Biochemist: This site on the DUF5659 domain-containing protein from Methanospirillum mixes greasy side chains on strands with acidic ones in loops. How can a nanobody cover the first kind while giving the second polar partners?

The target sequence is: MNILKRKRTSKCTSGALVHEYTLSEPVDMSFIGLLGSFGSVEKKVMGDLVMFTFQKDEWFTLKGMSDDPIFYTTCQKSDSKAAEEFIDNLLTTYNNQQQEDGSGV

The starting nanobody is: DVQLQASGGGSVQAGGSLRLSCVASQNISDFSSMGWYRQVPGSQRERVALIASGLPYYAGSVEGRFTISRDNAKNSIYLQMNNLKPEDSAVYYCRAGNSNLYWGQGTQVTVSS

Here is the predicted structure of the unmutated complex.
Amino acid sequence: MNILKRKRTSKCTSGALVHEYTLSEPVDMSFIGLLGSFGSVEKKVMGDLVMFTFQKDEWFTLKGMSDDPIFYTTCQKSDSKAAEEFIDNLLTTYNNQQQEDGSGV
Amino acid sequence: DVQLQASGGGSVQAGGSLRLSCVASQNISDFSSMGWYRQVPGSQRERVALIASGLPYYAGSVEGRFTISRDNAKNSIYLQMNNLKPEDSAVYYCRAGNSNLYWGQGTQVTVSS
Repeated sequence: MNILKRKRTSKCTSGALVHEYTLSEPVDMSFIGLLGSFGSVEKKVMGDLVMFTFQKDEWFTLKGMSDDPIFYTTCQKSDSKAAEEFIDNLLTTYNNQQQEDGSGV
Repeated sequence: DVQLQASGGGSVQAGGSLRLSCVASQNISDFSSMGWYRQVPGSQRERVALIASGLPYYAGSVEGRFTISRDNAKNSIYLQMNNLKPEDSAVYYCRAGNSNLYWGQGTQVTVSS
């Protein structure tokens, strides 16, 4: 799972930035489960899909939907570099788990 | 509220082709992702194809046979289904997403051997 596109989607009045990330593959339940090890995850089941909101402390929010390659991040402008580093670490951790995953077989 | 209208379903013999259409009630450039899901009775809906930020995503079972496309002028997305197999028989649903999730009505596809 890699980032294919990253773009700013709106300007918030408080200096918060919202970015849209397009991934190389759709978000799965393993990705959502991994987020729970880094912070709090709220889920809303929408029939066959899960909408989720991840929060890391009070500075970073990540929102998305299962089976969709798009997620959105929100953080203050001053936290922008920390947000990018977190996402890179998140994806690296996810990718390492998927390469080592022989579960169920 | 957003309305999605799916059409183009029908009956076809194995090896045949169909083209599904989905028309949105608002500009499709407002959605970050749009695409097609399918459901067989007694099963969950499964992703068939999505377009997200102009990039196509396919389920492995349809890759190379199905092509998703969009036409902003007609406010529509399409699914070209070639080399249809009996296992492709399902109700096909159009989906659109941004911060919300929207579903169209289903269109039945039936592939006979």

Structural biologist: Its CDR2 lies against target Leu4, Pro69 and Ile70, while binder Arg47 and Arg95 pair with target Asp67 and Asp68. All structures here are computational predictions, and each effect comes from scoring the modelled interface. Numbering is sequential along each chain, not an antibody scheme. Each mutant is compared with the template, the best design so far.

Biochemist: What does S33G/R95M/S99G do, in CDR1 and CDR3?

Structural biologist: It ranks far lower, with no reliable placement on the target. Binder Ser33 and Arg95 normally give target Asp68 a hydrogen bond and a salt bridge. Glycine and methionine side chains offer neither, a plausible cause, though the mutations aren't tested separately.

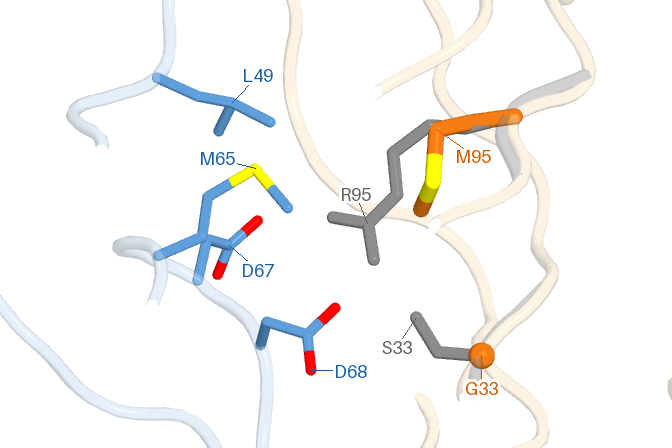
R95M and S33G on the template's pose near target Asp67 and Asp68, with old side chains gray, new ones orange and target residues blue. These views use one predicted model apiece and draw its polar contacts as dashes; some don't hold up in repeat predictions, and the text doesn't count them.

Biochemist: And S32D/S53H/N98I, touching all three CDRs?

Structural biologist: That ranks lower. Binder Asp32 keeps the hydrogen bond to target Tyr72, and Ile98 adds packing. But His53 retains only target Glu20, dropping serine's bonds to Lys5 and Thr22. Binder Tyr37 also loses a bond to target Asp67, so polar losses may outweigh the gain.

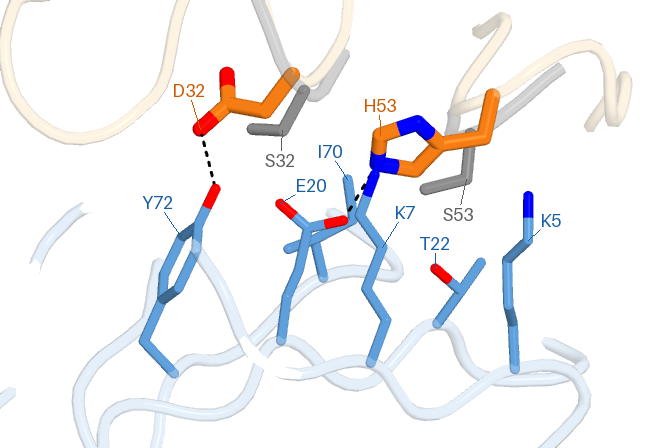
S53H and S32D with target Lys5, Glu20, Thr22 and Tyr72.

Biochemist: How about L55A/Y57W in CDR2?

Structural biologist: It ranks much lower, and the docking becomes uncertain. Binder Leu55 normally rests on target Leu4 and Lys5, while Tyr57 bonds to the target's Leu23 backbone and lies against Pro69. Alanine may be too short, or tryptophan the wrong shape.

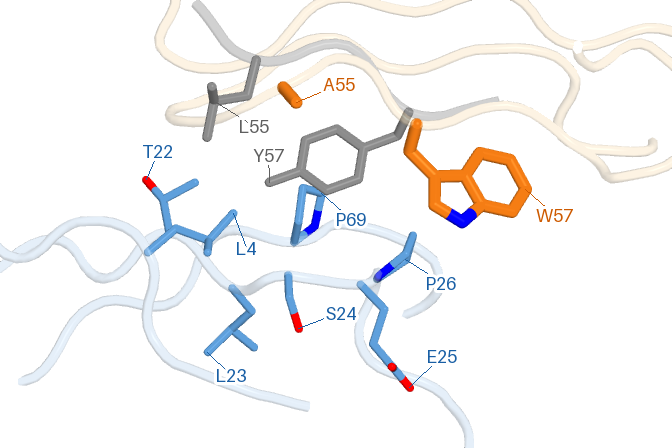
Y57W and L55A on the template's pose, near target Leu4, Leu23 and Pro69.

Biochemist: What about L101Y alone, in CDR3?

Structural biologist: The mutant ranks far lower. Leucine sits against target Leu49 and Met65; tyrosine keeps Met65 but exchanges Leu49 for Asp68. Binder Tyr37 again loses a bond to target Asp67. This greasy spot seems poorly suited to a large ring with a polar tip.

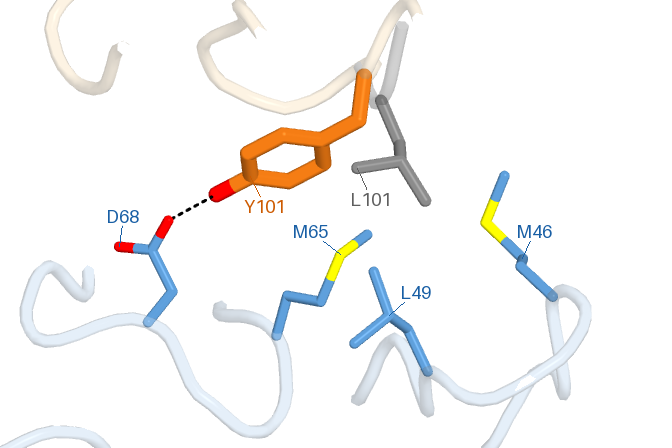
L101Y with target Leu49, Met65 and Asp68.

Biochemist: And L50I/R95N, in CDR2 and CDR3?

Structural biologist: Far lower in rank, without a trustworthy pose. Binder Leu50 only grazes the target, whereas Arg95 packs against target Leu49 and pairs with Asp68. Short, neutral asparagine cannot replace that salt bridge, though isoleucine may contribute to the drop.

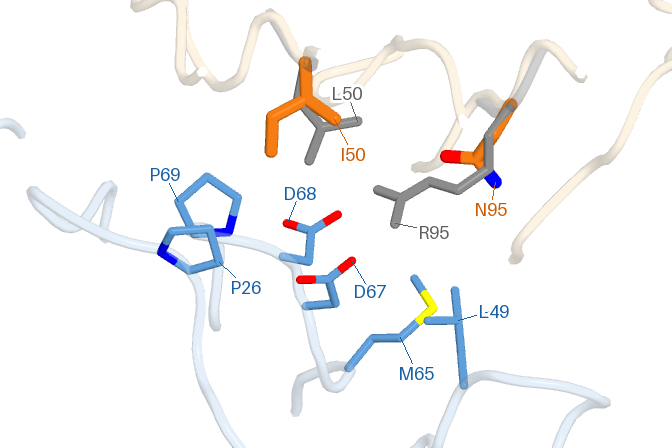
R95N and L50I on the template's pose, near target Leu49, Asp68 and Pro69.

Biochemist: How does S32T/S99G fare, in CDR1 and CDR3?

Structural biologist: It too ranks much lower, with no dependable pose. Binder Ser32 bonds to target Tyr72, and Ser99 just brushes target Met51. Threonine keeps a hydroxyl, so these contacts offer no clear explanation.

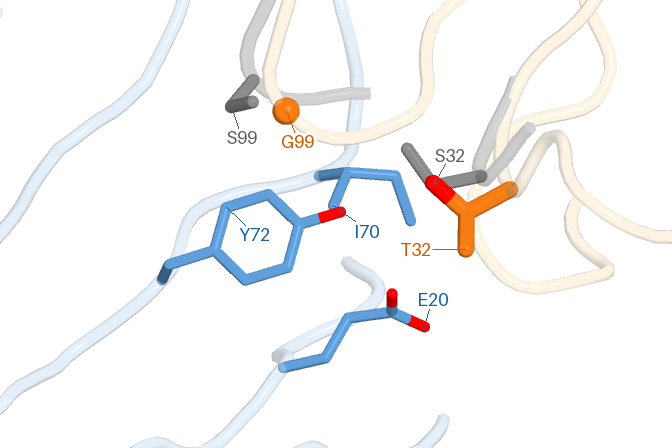
S32T and S99G on the template's pose, near target Glu20, Ile70 and Tyr72.

Biochemist: What happens with Y57P/L101I?

Structural biologist: It ranks lower. Binder Pro57 makes none of tyrosine's contacts, and Ile101 leaves target Leu49 for Gly64 and Tyr72, keeping Met65. The nanobody shifts, forming new hydrogen bonds but losing ones to target Asp67 and Asp68, perhaps because an anchor is gone.

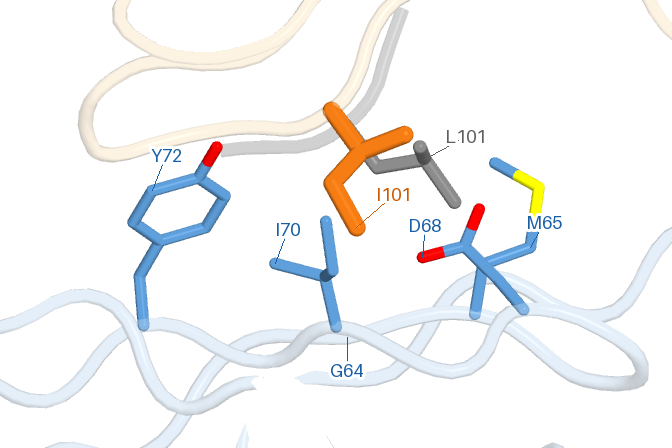
L101I with target Gly64, Met65 and Tyr72, the old binder laid onto the new pose.

Biochemist: And L55Q/Y57Q, two amides in CDR2?

Structural biologist: That pair ranks far lower, and no convincing complex emerges. Glutamine can form hydrogen bonds, but is probably a poor substitute for leucine against target Leu4, or for a flat ring against target Pro69.

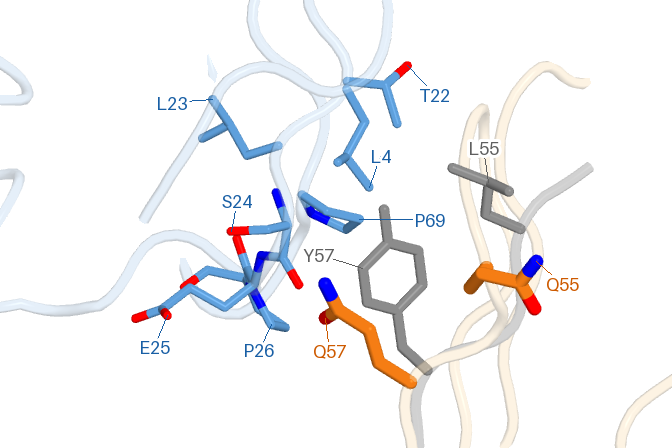
Y57Q and L55Q on the template's pose, near target Leu4, Leu23 and Pro69.

Biochemist: What of G97F/N98D/S99G, all in CDR3?

Structural biologist: This ranks higher and becomes the template. Binder Gly97 has no stable contact, whereas Phe97 lies against target Met65, Asp68 and Tyr72. Asp98 and Gly99 only skim the surface. Newly covered surface is a likely benefit, although the ring's share isn't isolated.

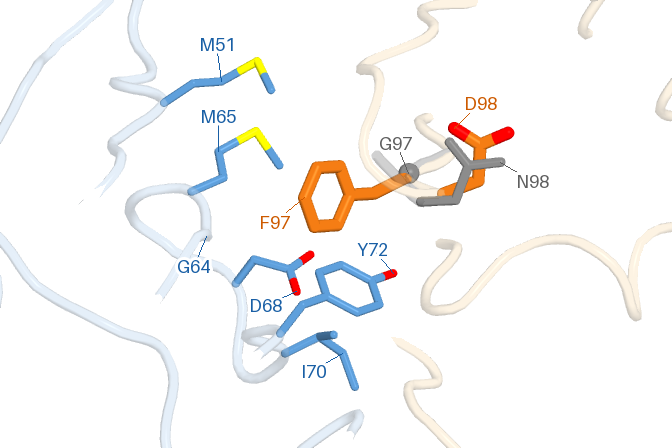
G97F and N98D with target Met65, Asp68 and Tyr72.

Biochemist: What if D98N puts the asparagine back?

Structural biologist: The design ranks higher again, so the template now carries just G97F/S99G. Either residue merely grazes target Tyr72, leaving the gain unexplained by contacts. Removing a negative charge near an acidic site might help.

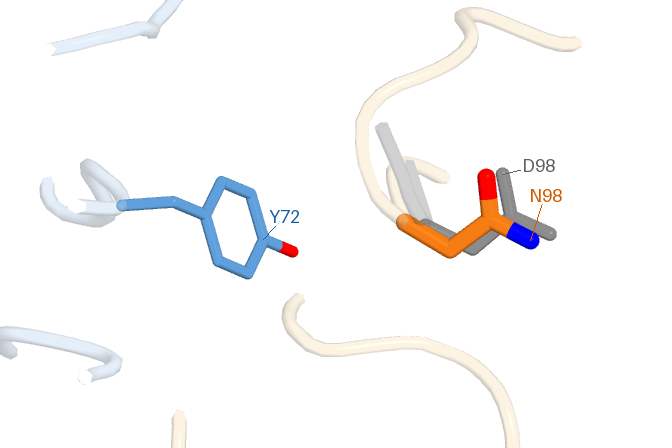
D98N beside target Tyr72.

Biochemist: And F97R in the same loop?

Structural biologist: It ranks about level, and Phe97 stays. Arginine gives up packing on target Gly64 and Tyr72 but adds a salt bridge to Asp68 and a bond to the Ile70 backbone. Binder Ser32 loses its bond to target Glu20. The exchanges apparently balance.

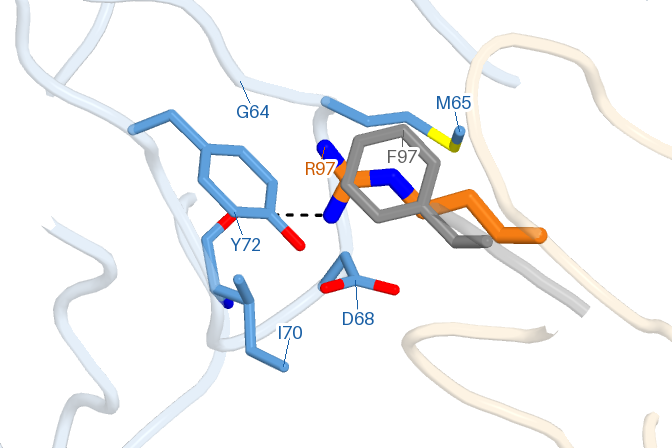
F97R with target Asp68, Ile70 and Tyr72.

Biochemist: How does L55I/R95K do, in CDR2 and CDR3?

Structural biologist: It ranks higher, and both mutations join the template. Binder Lys95 preserves the salt bridge to target Asp68, and Ile55 keeps target Leu4 while releasing Lys5. Binder Ser53 loses its bond to target Glu20. The essential chemistry survives, but the contacts don't explain the improvement.

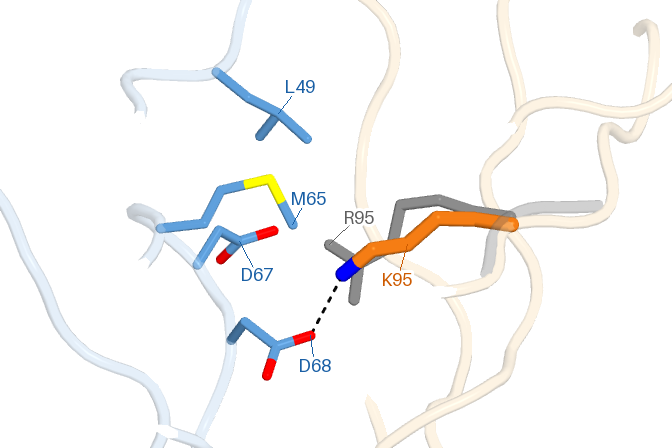
R95K with target Leu49, Met65, Asp67 and Asp68.

Biochemist: Suppose I55L/K95R/G99S restores three starting residues?

Structural biologist: That ranks far lower, despite some regained packing. The salt bridge persists, but binder Gly99's backbone bond to target Tyr72 disappears with serine. Glycine may let the loop approach more closely, though the other reversions could share the cost. Phe97 alone evidently doesn't account for the template's standing.

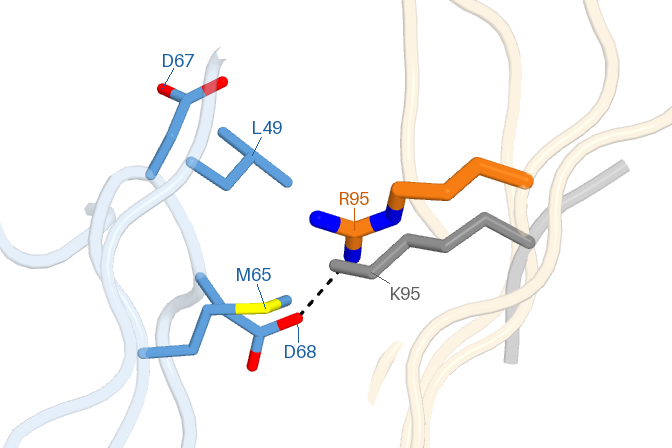
K95R with target Leu49, Met65, Asp67 and Asp68.

Biochemist: And A52K/N98H, in CDR2 and CDR3?

Structural biologist: The mutant ranks much lower and has no credible pose. Binder Ala52 sits against target Ile70, where a long, charged lysine may not fit. Asn98 hardly touches the target, but histidine's part can't be excluded.

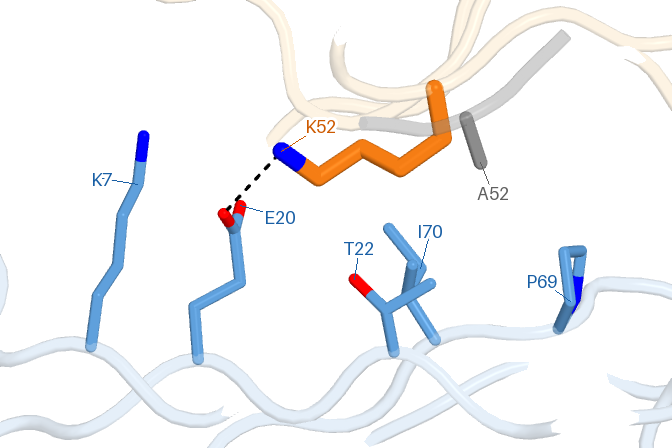
A52K with target Glu20, Thr22, Pro69 and Ile70.

Biochemist: What does Y57N/L101F give?

Structural biologist: A far lower rank. Binder Asn57 loses tyrosine's hold on target Leu23, Glu25 and Pro69. Phe101 keeps target Met65 but trades Met46 and Leu49 for Met51 and Gly64. Like tyrosine and isoleucine there, it abandons Leu49, suggesting that shape matters beyond greasiness.

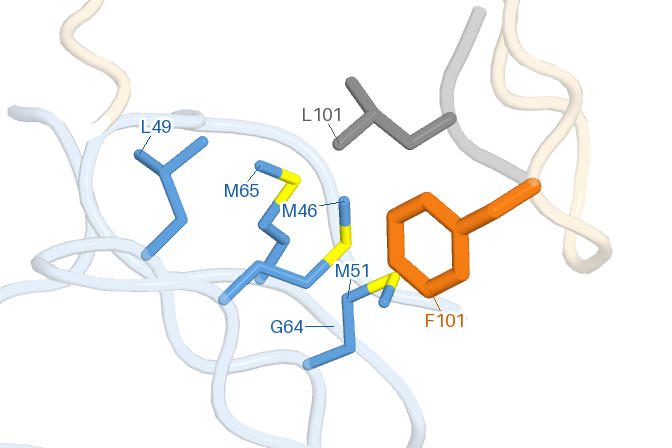
L101F with target Met46, Leu49, Met51 and Met65.

Biochemist: And Y57R by itself?

Structural biologist: It ranks lower. Arginine keeps the bond to the target's Leu23 backbone and the packing on Pro69, but loses Glu25. Binder Ser32 also lets go of target Ile70 and Tyr72. The ring may help seat the nanobody in a way a flexible chain cannot.

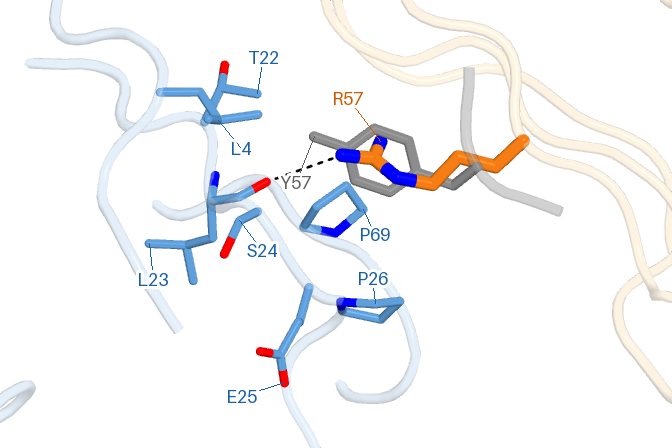
Y57R with target Leu23, Glu25 and Pro69.

Biochemist: What about L50Q in CDR2?

Structural biologist: That ranks lower than the template. Both side chains only brush target Asp67, Asp68 and Pro69, yet binder Gly99 loses its backbone bond to target Tyr72. The effect may be indirect, through how the loops sit.

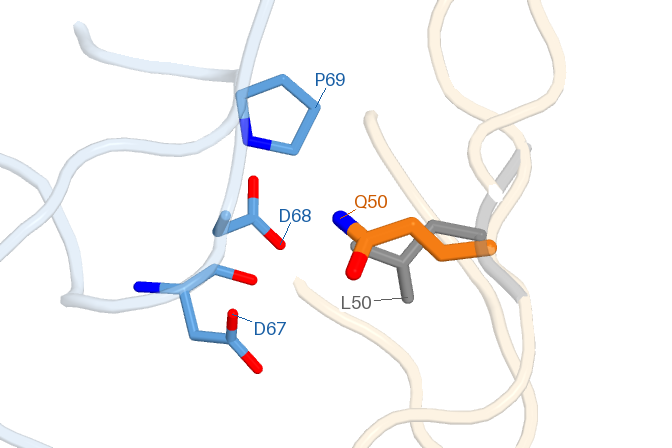
L50Q with target Asp67, Asp68 and Pro69.

Biochemist: Which design comes out best overall?

Structural biologist: The one carrying L55I/R95K/G97F/S99G. It ranks far higher than the start, with a confidently predicted interface, though real binding remains unknown.

Its sequence is: DVQLQASGGGSVQAGGSLRLSCVASQNISDFSSMGWYRQVPGSQRERVALIASGIPYYAGSVEGRFTISRDNAKNSIYLQMNNLKPEDSAVYYCKAFNGNLYWGQGTQVTVSS

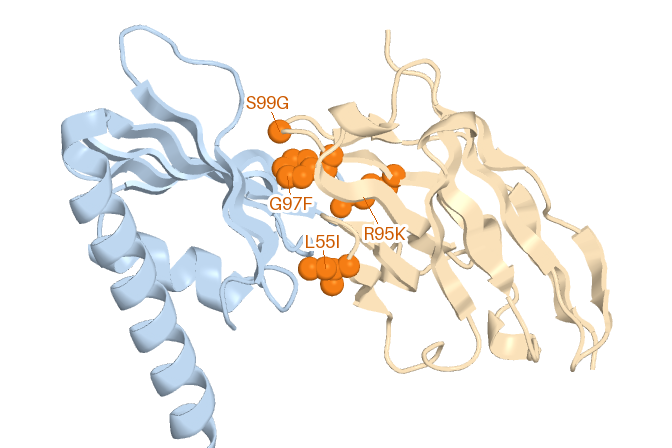
The final complex, target pale blue and binder pale orange, with side chains that differ from the start as orange spheres.

Biochemist: So what does this target want from a binder?

Structural biologist: The predictions favor partners for its acidic loop: binder Lys95 and Ser33 for target Asp68, and framework Tyr37 and Arg47 for target Asp67. Beside these, they favor fitted packing, with binder Leu101 on target Met46, Leu49 and Met65, and phenylalanine at 97 over Met65 and Tyr72, although arginine does about as well there.

In CDR2, they favor Tyr57 against the target's Leu23 backbone and Pro69, a branched hydrophobic residue at 55 on target Leu4, and small residues at 52 and 53. Binder Ser32 and the Gly99 backbone supply bonds to target Tyr72.

They disfavor replacing binder Tyr57, rings at 101, aspartate at 98 and glutamine at 50. Losing the positive charge at 95 or enlarging Ala52 also looks costly, though that evidence comes only from combined mutations.